# Reading an interface: a minibinder against FdhE

The surface this binder covers is a mostly helical patch on the formate dehydrogenase accessory protein FdhE from Pyrobaculum, where aromatic and aliphatic side chains lie among charged ones. The binder has 64 residues and three helices.

Target sequence: MELDKAICGEDLECLEELKQLPTFLKKVDDHAKYLAIVRVSDELPLVKSIDIKKTREEAERVVPREFVDYLIRRALYLKYGGGVANNRCKVCGEPASLIILRRQDTGIFESLVAEARCICGSTWPTELWRCPNCDVRGRESFEVYLLDELRILKCKKCGYKFGEAEQPQDPIRLQTIHVKLALLLRKI

Starting binder: MSERERREREEMERALKKYSRRYKEAERRGDRYEMFDAWLEVSKVAAKYKSAELLDRFMEEVDS

Here is the predicted structure of the unmutated complex.
């Protein structure tokens, strides 16, 4: 609710579209699977770039502009798998934009485990209070703003903005939160 | 050409005709969600048969 208002303000049409977002994202994700088969080449980046350009041109006709990049990233992730290189998403080349917190039972006590996540679906281990972009550490290095179950962090050193949330039980809800975060961060 | 290959081509031709028509009708109404659904359905058939050609033909048809 607060997150939706931060994205849409009082625009009722926008708010209604956000309510439909999980259903739409499920269709986008299905489409990304099909395009991963048809439009993403098995060959080196030059050939992949040609297929991605064609896919982008097709998507821009019918998919709202803010979701075209998401569709492409999902298709690449589904074709090549995820991963990390130099603390950046291997598929997208970007720092993680969302940190997921998960409670883990070690047999003696519970601990919090932090997992970096790229919107494409790539994940990798990380630490709390560590900037995904510049690697500065410590709680004092961040400004924190609370919005529902999502925390928005801004790195004081480099200005990078990202989100943090406890892991949702449902994968589509996780993807929905991440997409809403991306929409919010574009505004600010 | 095998009987299976002939049936597959027929399914692809039917999908091309059906979903290009749905796409164009939706475009006339300005219904972007129905346009997306038509594109999704033809993409599903193209993926089933690994046919980039089907998807290329669909895009050519809806651009005309």

Every structure and every change in binding described here is computed, not measured. Each variant makes one swap in the baseline, meaning the best design so far, and is compared with it.

## 1. D56E

Problem: Binder D56, on helix 3, forms salt bridges with target R39 and K54. Would skipping D56E mean missing a better binder?

Solution: No, predicted binding declines sharply. Glutamate keeps the bridge to target K54 but loses R39, and binder W39 loses touch with target L35. Since the charge is unchanged, the extra length probably misplaces the carboxylate.

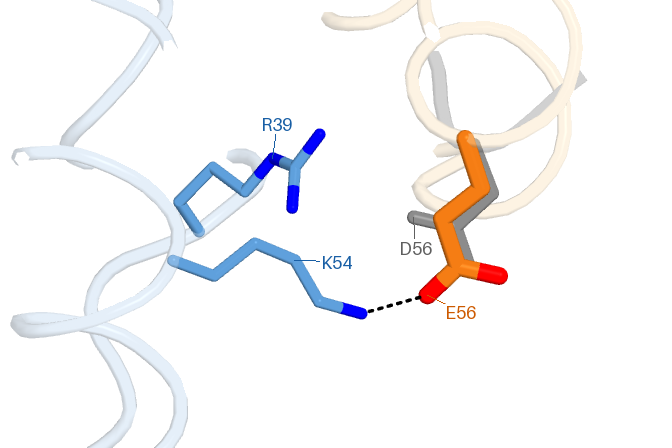
D56E beside target R39 and K54, with the old side chain gray, the new one orange and target residues blue. In every panel, a dashed line is a polar contact in that particular model; the discussion ignores those that don't recur across predictions.

## 2. A47I

Problem: Binder A47, on helix 2, rests against target Y34 and I37. Suppose A47I is introduced. Is binding predicted to drop?

Solution: Yes, steeply. The binder can no longer be placed reliably on the target. Isoleucine suits hydrophobic neighbors in principle, but its branched side chain probably needs more room than this spot offers.

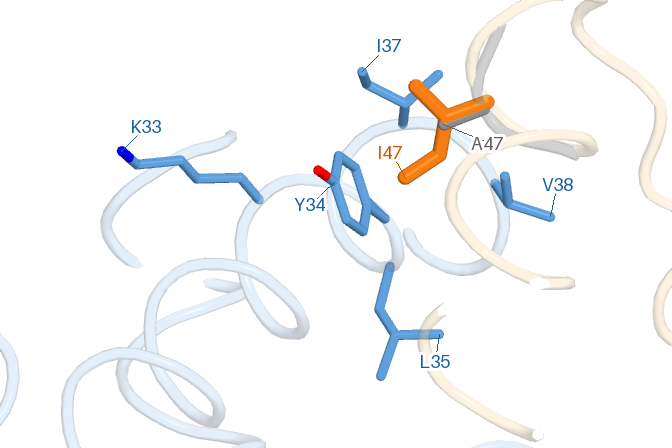
A47I laid onto the baseline's pose, near target Y34, I37 and V38.

## 3. Y33V

Problem: Binder Y33, on helix 2, leans on target F24. What is the call on Y33V: keep, cut or indifferent?

Solution: Indifferent; computed binding is flat, so tyrosine stays. Valine gives up target F24 and only grazes K27, which suggests that the aromatic contact from this position contributes little.

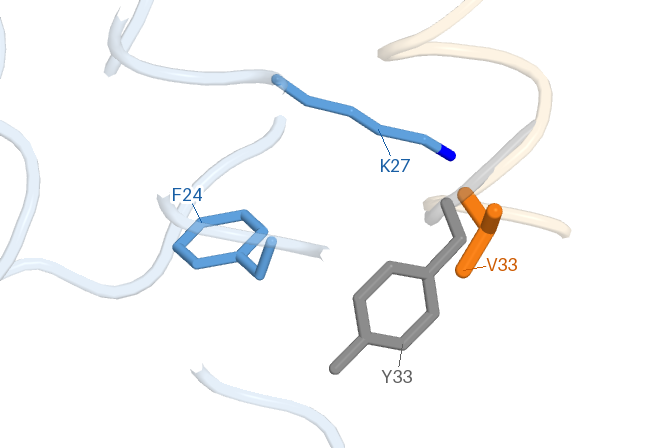
Y33V with target F24 and K27.

## 4. S43H

Problem: Binder S43, on helix 2, hydrogen-bonds to target H31. Does S43H reduce affinity?

Solution: Yes, predicted affinity falls a long way, and no dependable arrangement of the complex emerges. Histidine can also form hydrogen bonds, so the likelier trouble is fitting a ring into a space suited to serine.

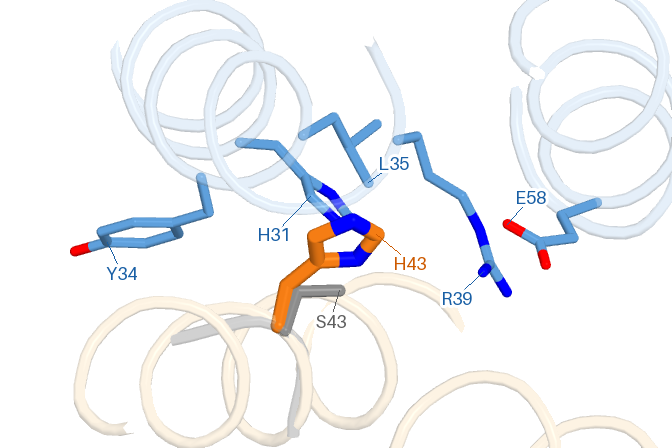
S43H laid onto the baseline's pose, among target H31, Y34 and L35.

## 5. S43L

Problem: S43L puts a hydrophobic side chain in place of the same serine and its bond to target H31. Would leaving it out cost us a better binder?

Solution: No, modelled binding declines. The binder settles in a different pose, with the leucine against target L76. As with histidine, the original site seems unable to accommodate the bulk.

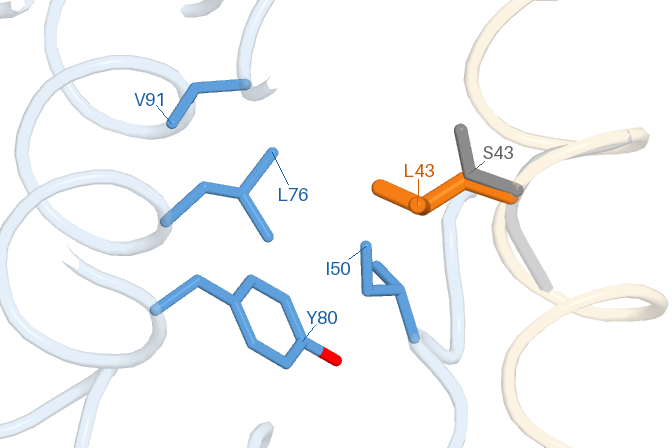
S43L near target I50, L76, Y80 and V91, with the old binder laid onto the new pose.

## 6. W39E

Problem: Binder W39, on helix 2, nestles among target H31, L35, E58, A59, V62 and L71. With W39E, is binding expected to drop?

Solution: Yes, it is expected to drop. Glutamate retains only target H31 and V62, and binder E27 loses its salt bridge to target R61. Losing the broad ring probably costs packing, and an acid near target E58 may add repulsion.

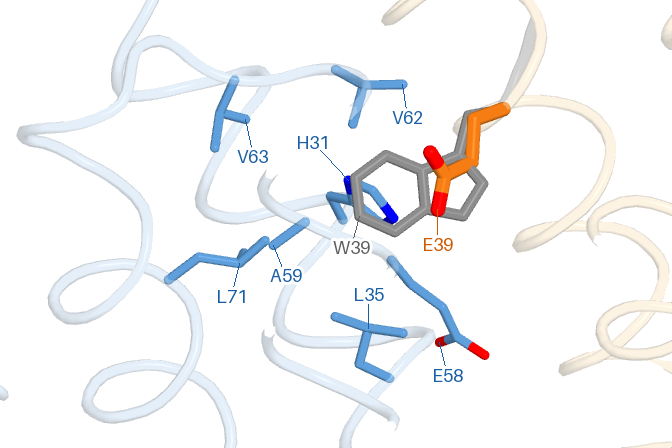
W39E among target H31, L35, E58 and V62.

## 7. L40K

Problem: Binder L40, on helix 2, lies against target D30, H31 and Y34. Is L40K one to keep, cut or shrug at?

Solution: Cut; predicted binding worsens. Lysine still reaches target H31 and Y34 but loses D30, despite their opposite charges. Leucine's compact, nonpolar shape probably covers this surface better.

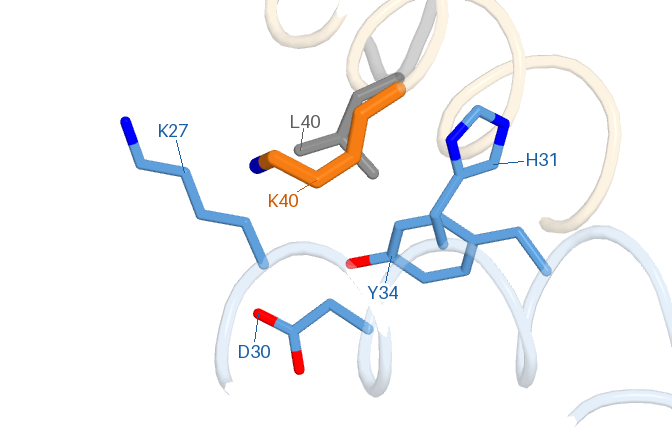
L40K with target K27, D30, H31 and Y34.

## 8. A47L

Problem: Return to binder A47, whose methyl group meets target Y34 and I37. Does A47L lower affinity?

Solution: Yes, computed affinity decreases greatly, and the binder's placement becomes uncertain. Leucine branches farther from the backbone than isoleucine yet also fares badly, pointing to size as the likely obstacle.

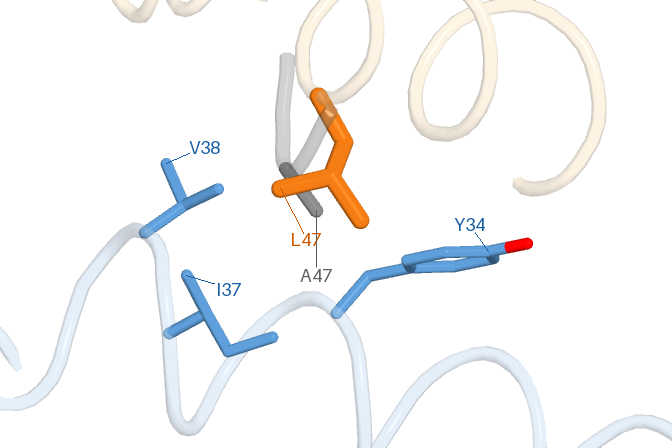
A47L with target Y34, I37 and V38.

## 9. F36Y

Problem: Binder F36, on helix 2, contacts target K27, V28, H31 and V63. Would passing over F36Y mean missing a better binder?

Solution: Yes, it is predicted to bind better, and it becomes the baseline. Tyrosine hydrogen-bonds to target H31 and adds contacts with F24 and V62 while giving up V28. Nearby, binder L40 trades target Y34 for K27, and binder S43 picks up Y34. The hydroxyl plausibly helps by adding a polar anchor while preserving aromatic packing.

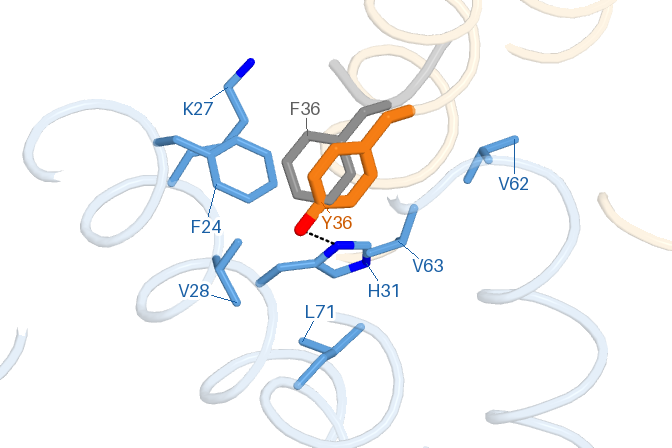
F36Y among target F24, K27, H31, V62 and V63.

## 10. D63N

Problem: Binder D63, on helix 3, makes a salt bridge with target R61. Assume D63N is added to the F36Y baseline. Is binding predicted to fall?

Solution: No, it is predicted to stay level, and aspartate remains. Asparagine hydrogen-bonds to the same arginine, so a neutral polar partner appears sufficient here.

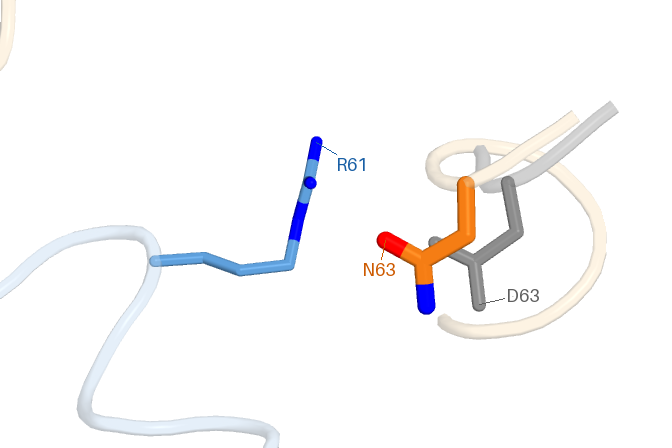
D63N beside target R61.

## 11. D37H

Problem: Binder D37, on helix 2, pairs its charge with target K27. What is the verdict on D37H: keep, cut or indifferent?

Solution: Cut; modelled binding is far worse. Histidine finds no lasting target contact, and binder R32 loses a hydrogen bond to the backbone of target V63. That bond also disappears, harmlessly, with D63N, so the missing salt bridge is the likelier cause.

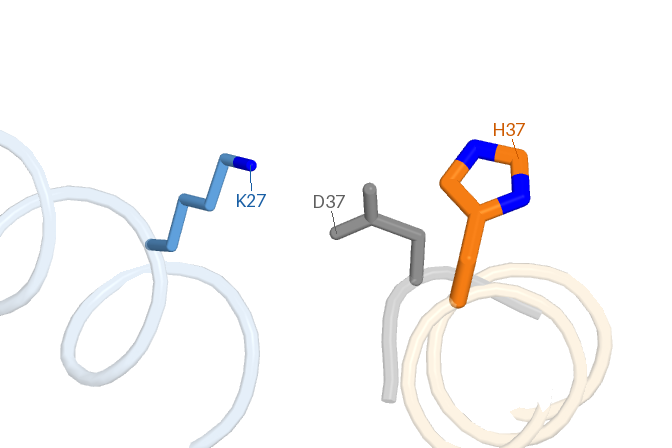
D37H beside target K27.

## 12. K44G

Problem: Binder K44, on helix 2, lies along target Y34. Does K44G weaken affinity?

Solution: No, predicted affinity seems steady, and the baseline stands. Glycine hardly reaches target Y34, but binder L40 regains contact with that ring, perhaps making up the difference.

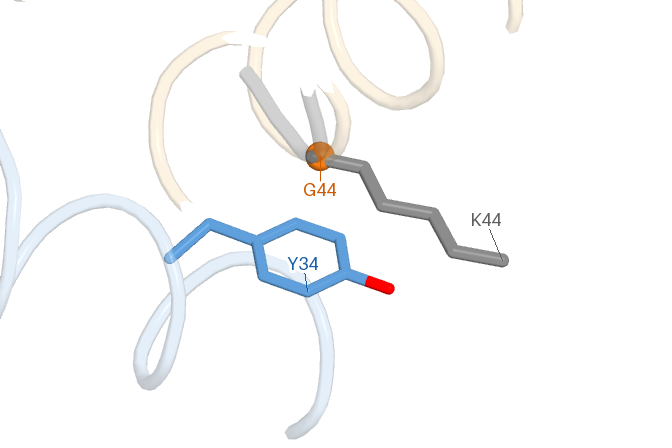
K44G beside target Y34.

## 13. D56S

Problem: Binder D56 still bridges target R39 and K54. If we set aside D56S, with its small neutral side chain, do we overlook a better binder?

Solution: No, computed binding declines severely, leaving no trustworthy pose to inspect. A hydroxyl presumably cannot replace a carboxylate between two positive charges.

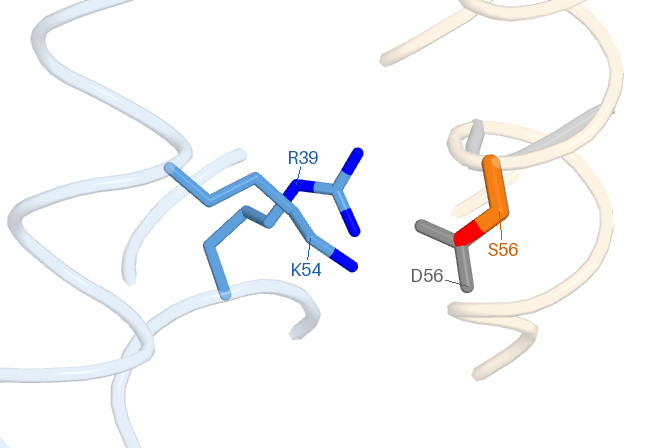
D56S laid onto the baseline's pose, with target R39 and K54.

## 14. D56W

Problem: Suppose D56W puts a large aromatic ring where the binder's aspartate meets target R39 and K54. Is binding expected to drop?

Solution: Yes, the expected drop is large, and how the binder would sit is unresolved. Tryptophan removes the charge and may crowd the site. Together, the swaps here suggest that both aspartate's charge and its length matter.

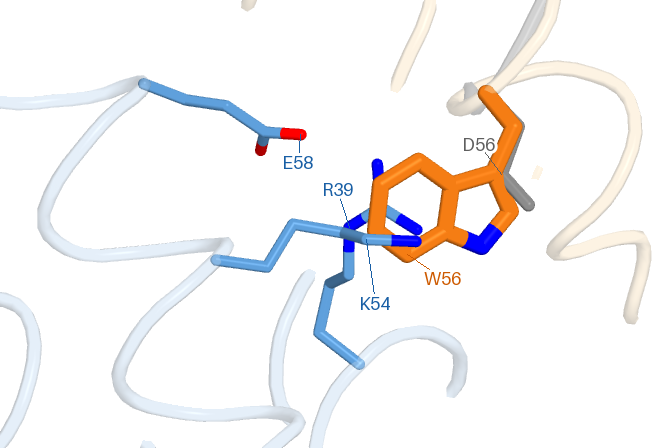
D56W laid onto the baseline's pose, with target R39, K54 and E58.

## 15. K50E

Problem: Binder K50, in a loop, only brushes target I37. Keep, cut or indifferent for the charge reversal K50E?

Solution: Indifferent; predicted binding is flat, and the swap is not carried forward. Glutamate makes the same glancing contact, so charge seems unimportant at this edge of the interface.

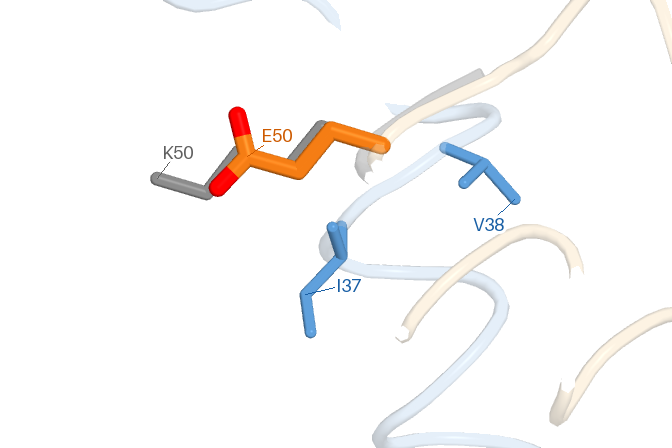
K50E near target I37 and V38.

## 16. K50R

Problem: K50R preserves the positive charge where that loop lysine skims target I37. Does it reduce affinity?

Solution: No, modelled affinity holds about steady, so lysine stays. Arginine does settle against target I37, but fuller contact at this peripheral site apparently adds little.

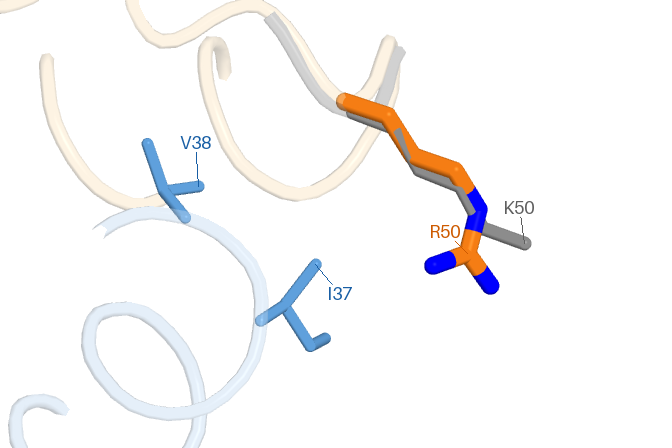
K50R near target I37 and V38.

## 17. W39Y

Problem: Binder W39 still fills the site lined by target H31, L35, E58, A59, V62 and L71. Would omitting W39Y mean missing a better binder?

Solution: Yes, predicted binding improves, and W39Y joins F36Y in the baseline. Tyrosine touches only target H31, E58 and V62, but hydrogen-bonds to H31 and E58. Binder L55 also gains target E58, while binder R32 and M35 lose their contacts around target V62. Well-placed polar bonds appear to outweigh the lost packing.

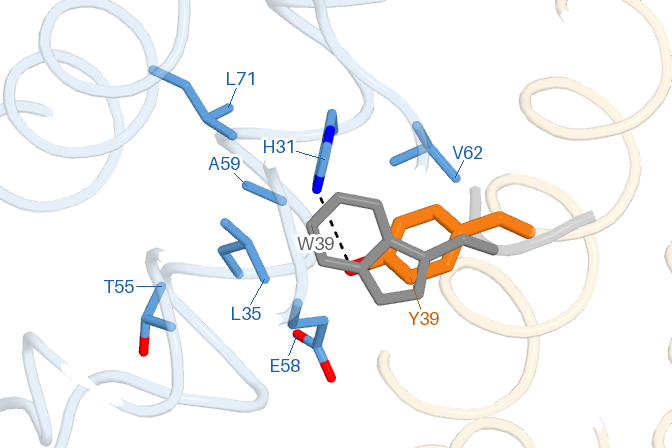
W39Y among target H31, L35, E58 and V62.

## 18. Y39H

Problem: Binder Y39 now bonds to target H31 and E58 and rests against V62. If Y39H is introduced, is binding predicted to drop?

Solution: Yes, by a wide margin, with no reliable placement of the binder. Histidine may be too short to supply either tyrosine's bonds or tryptophan's packing. The contacts do not explain why this setback is larger than the one with glutamate.

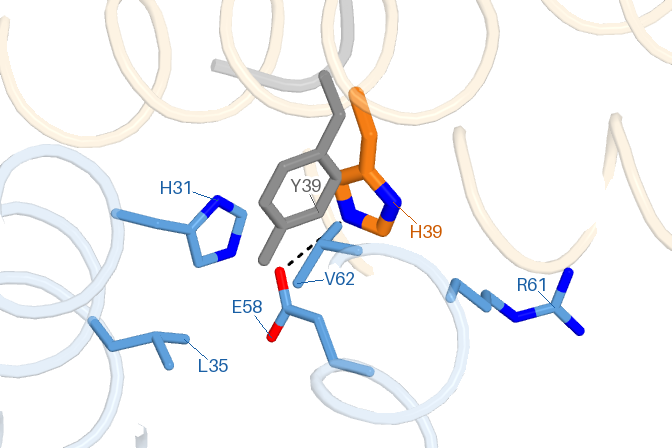
Y39H with target H31, L35, E58, R61 and V62.

## What this target wants from a binder

The best design overall carries F36Y/W39Y and is predicted to bind far better than the start, with a confidently modelled interface.

Final binder: MSERERREREEMERALKKYSRRYKEAERRGDRYEMYDAYLEVSKVAAKYKSAELLDRFMEEVDS

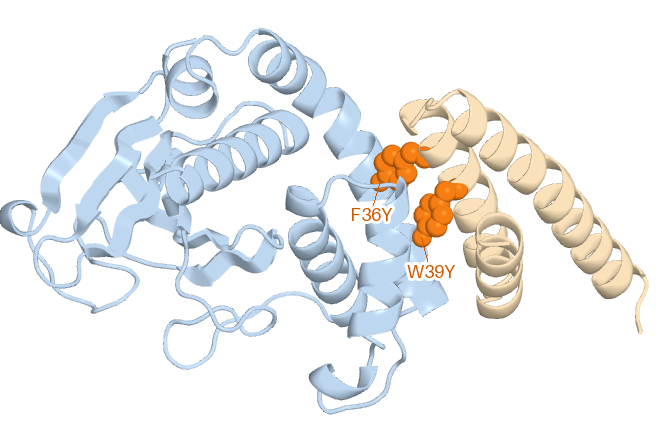
The whole final complex, with the target pale blue, the binder pale orange and the F36Y/W39Y side chains as orange spheres.

The predictions favor tyrosines at binder positions 36 and 39, where the rings pack against target H31 and V62. Both hydrogen-bond to target H31, and the one at 39 also bonds to target E58. Around them, the favored residues are aspartate at binder 37 for target K27, aspartate at binder 56 for target R39 and K54, and leucine over lysine at binder 40. Binder positions 43 and 47, facing target Y34, do best when small.

The swaps tried at binder 33, 44, 50 and 63 leave predicted binding about level. What the predictions discourage is bulk at 43 or 47, a shorter polar side chain at 39, loss of the acid at 37, and replacing the aspartate at 56, even with glutamate.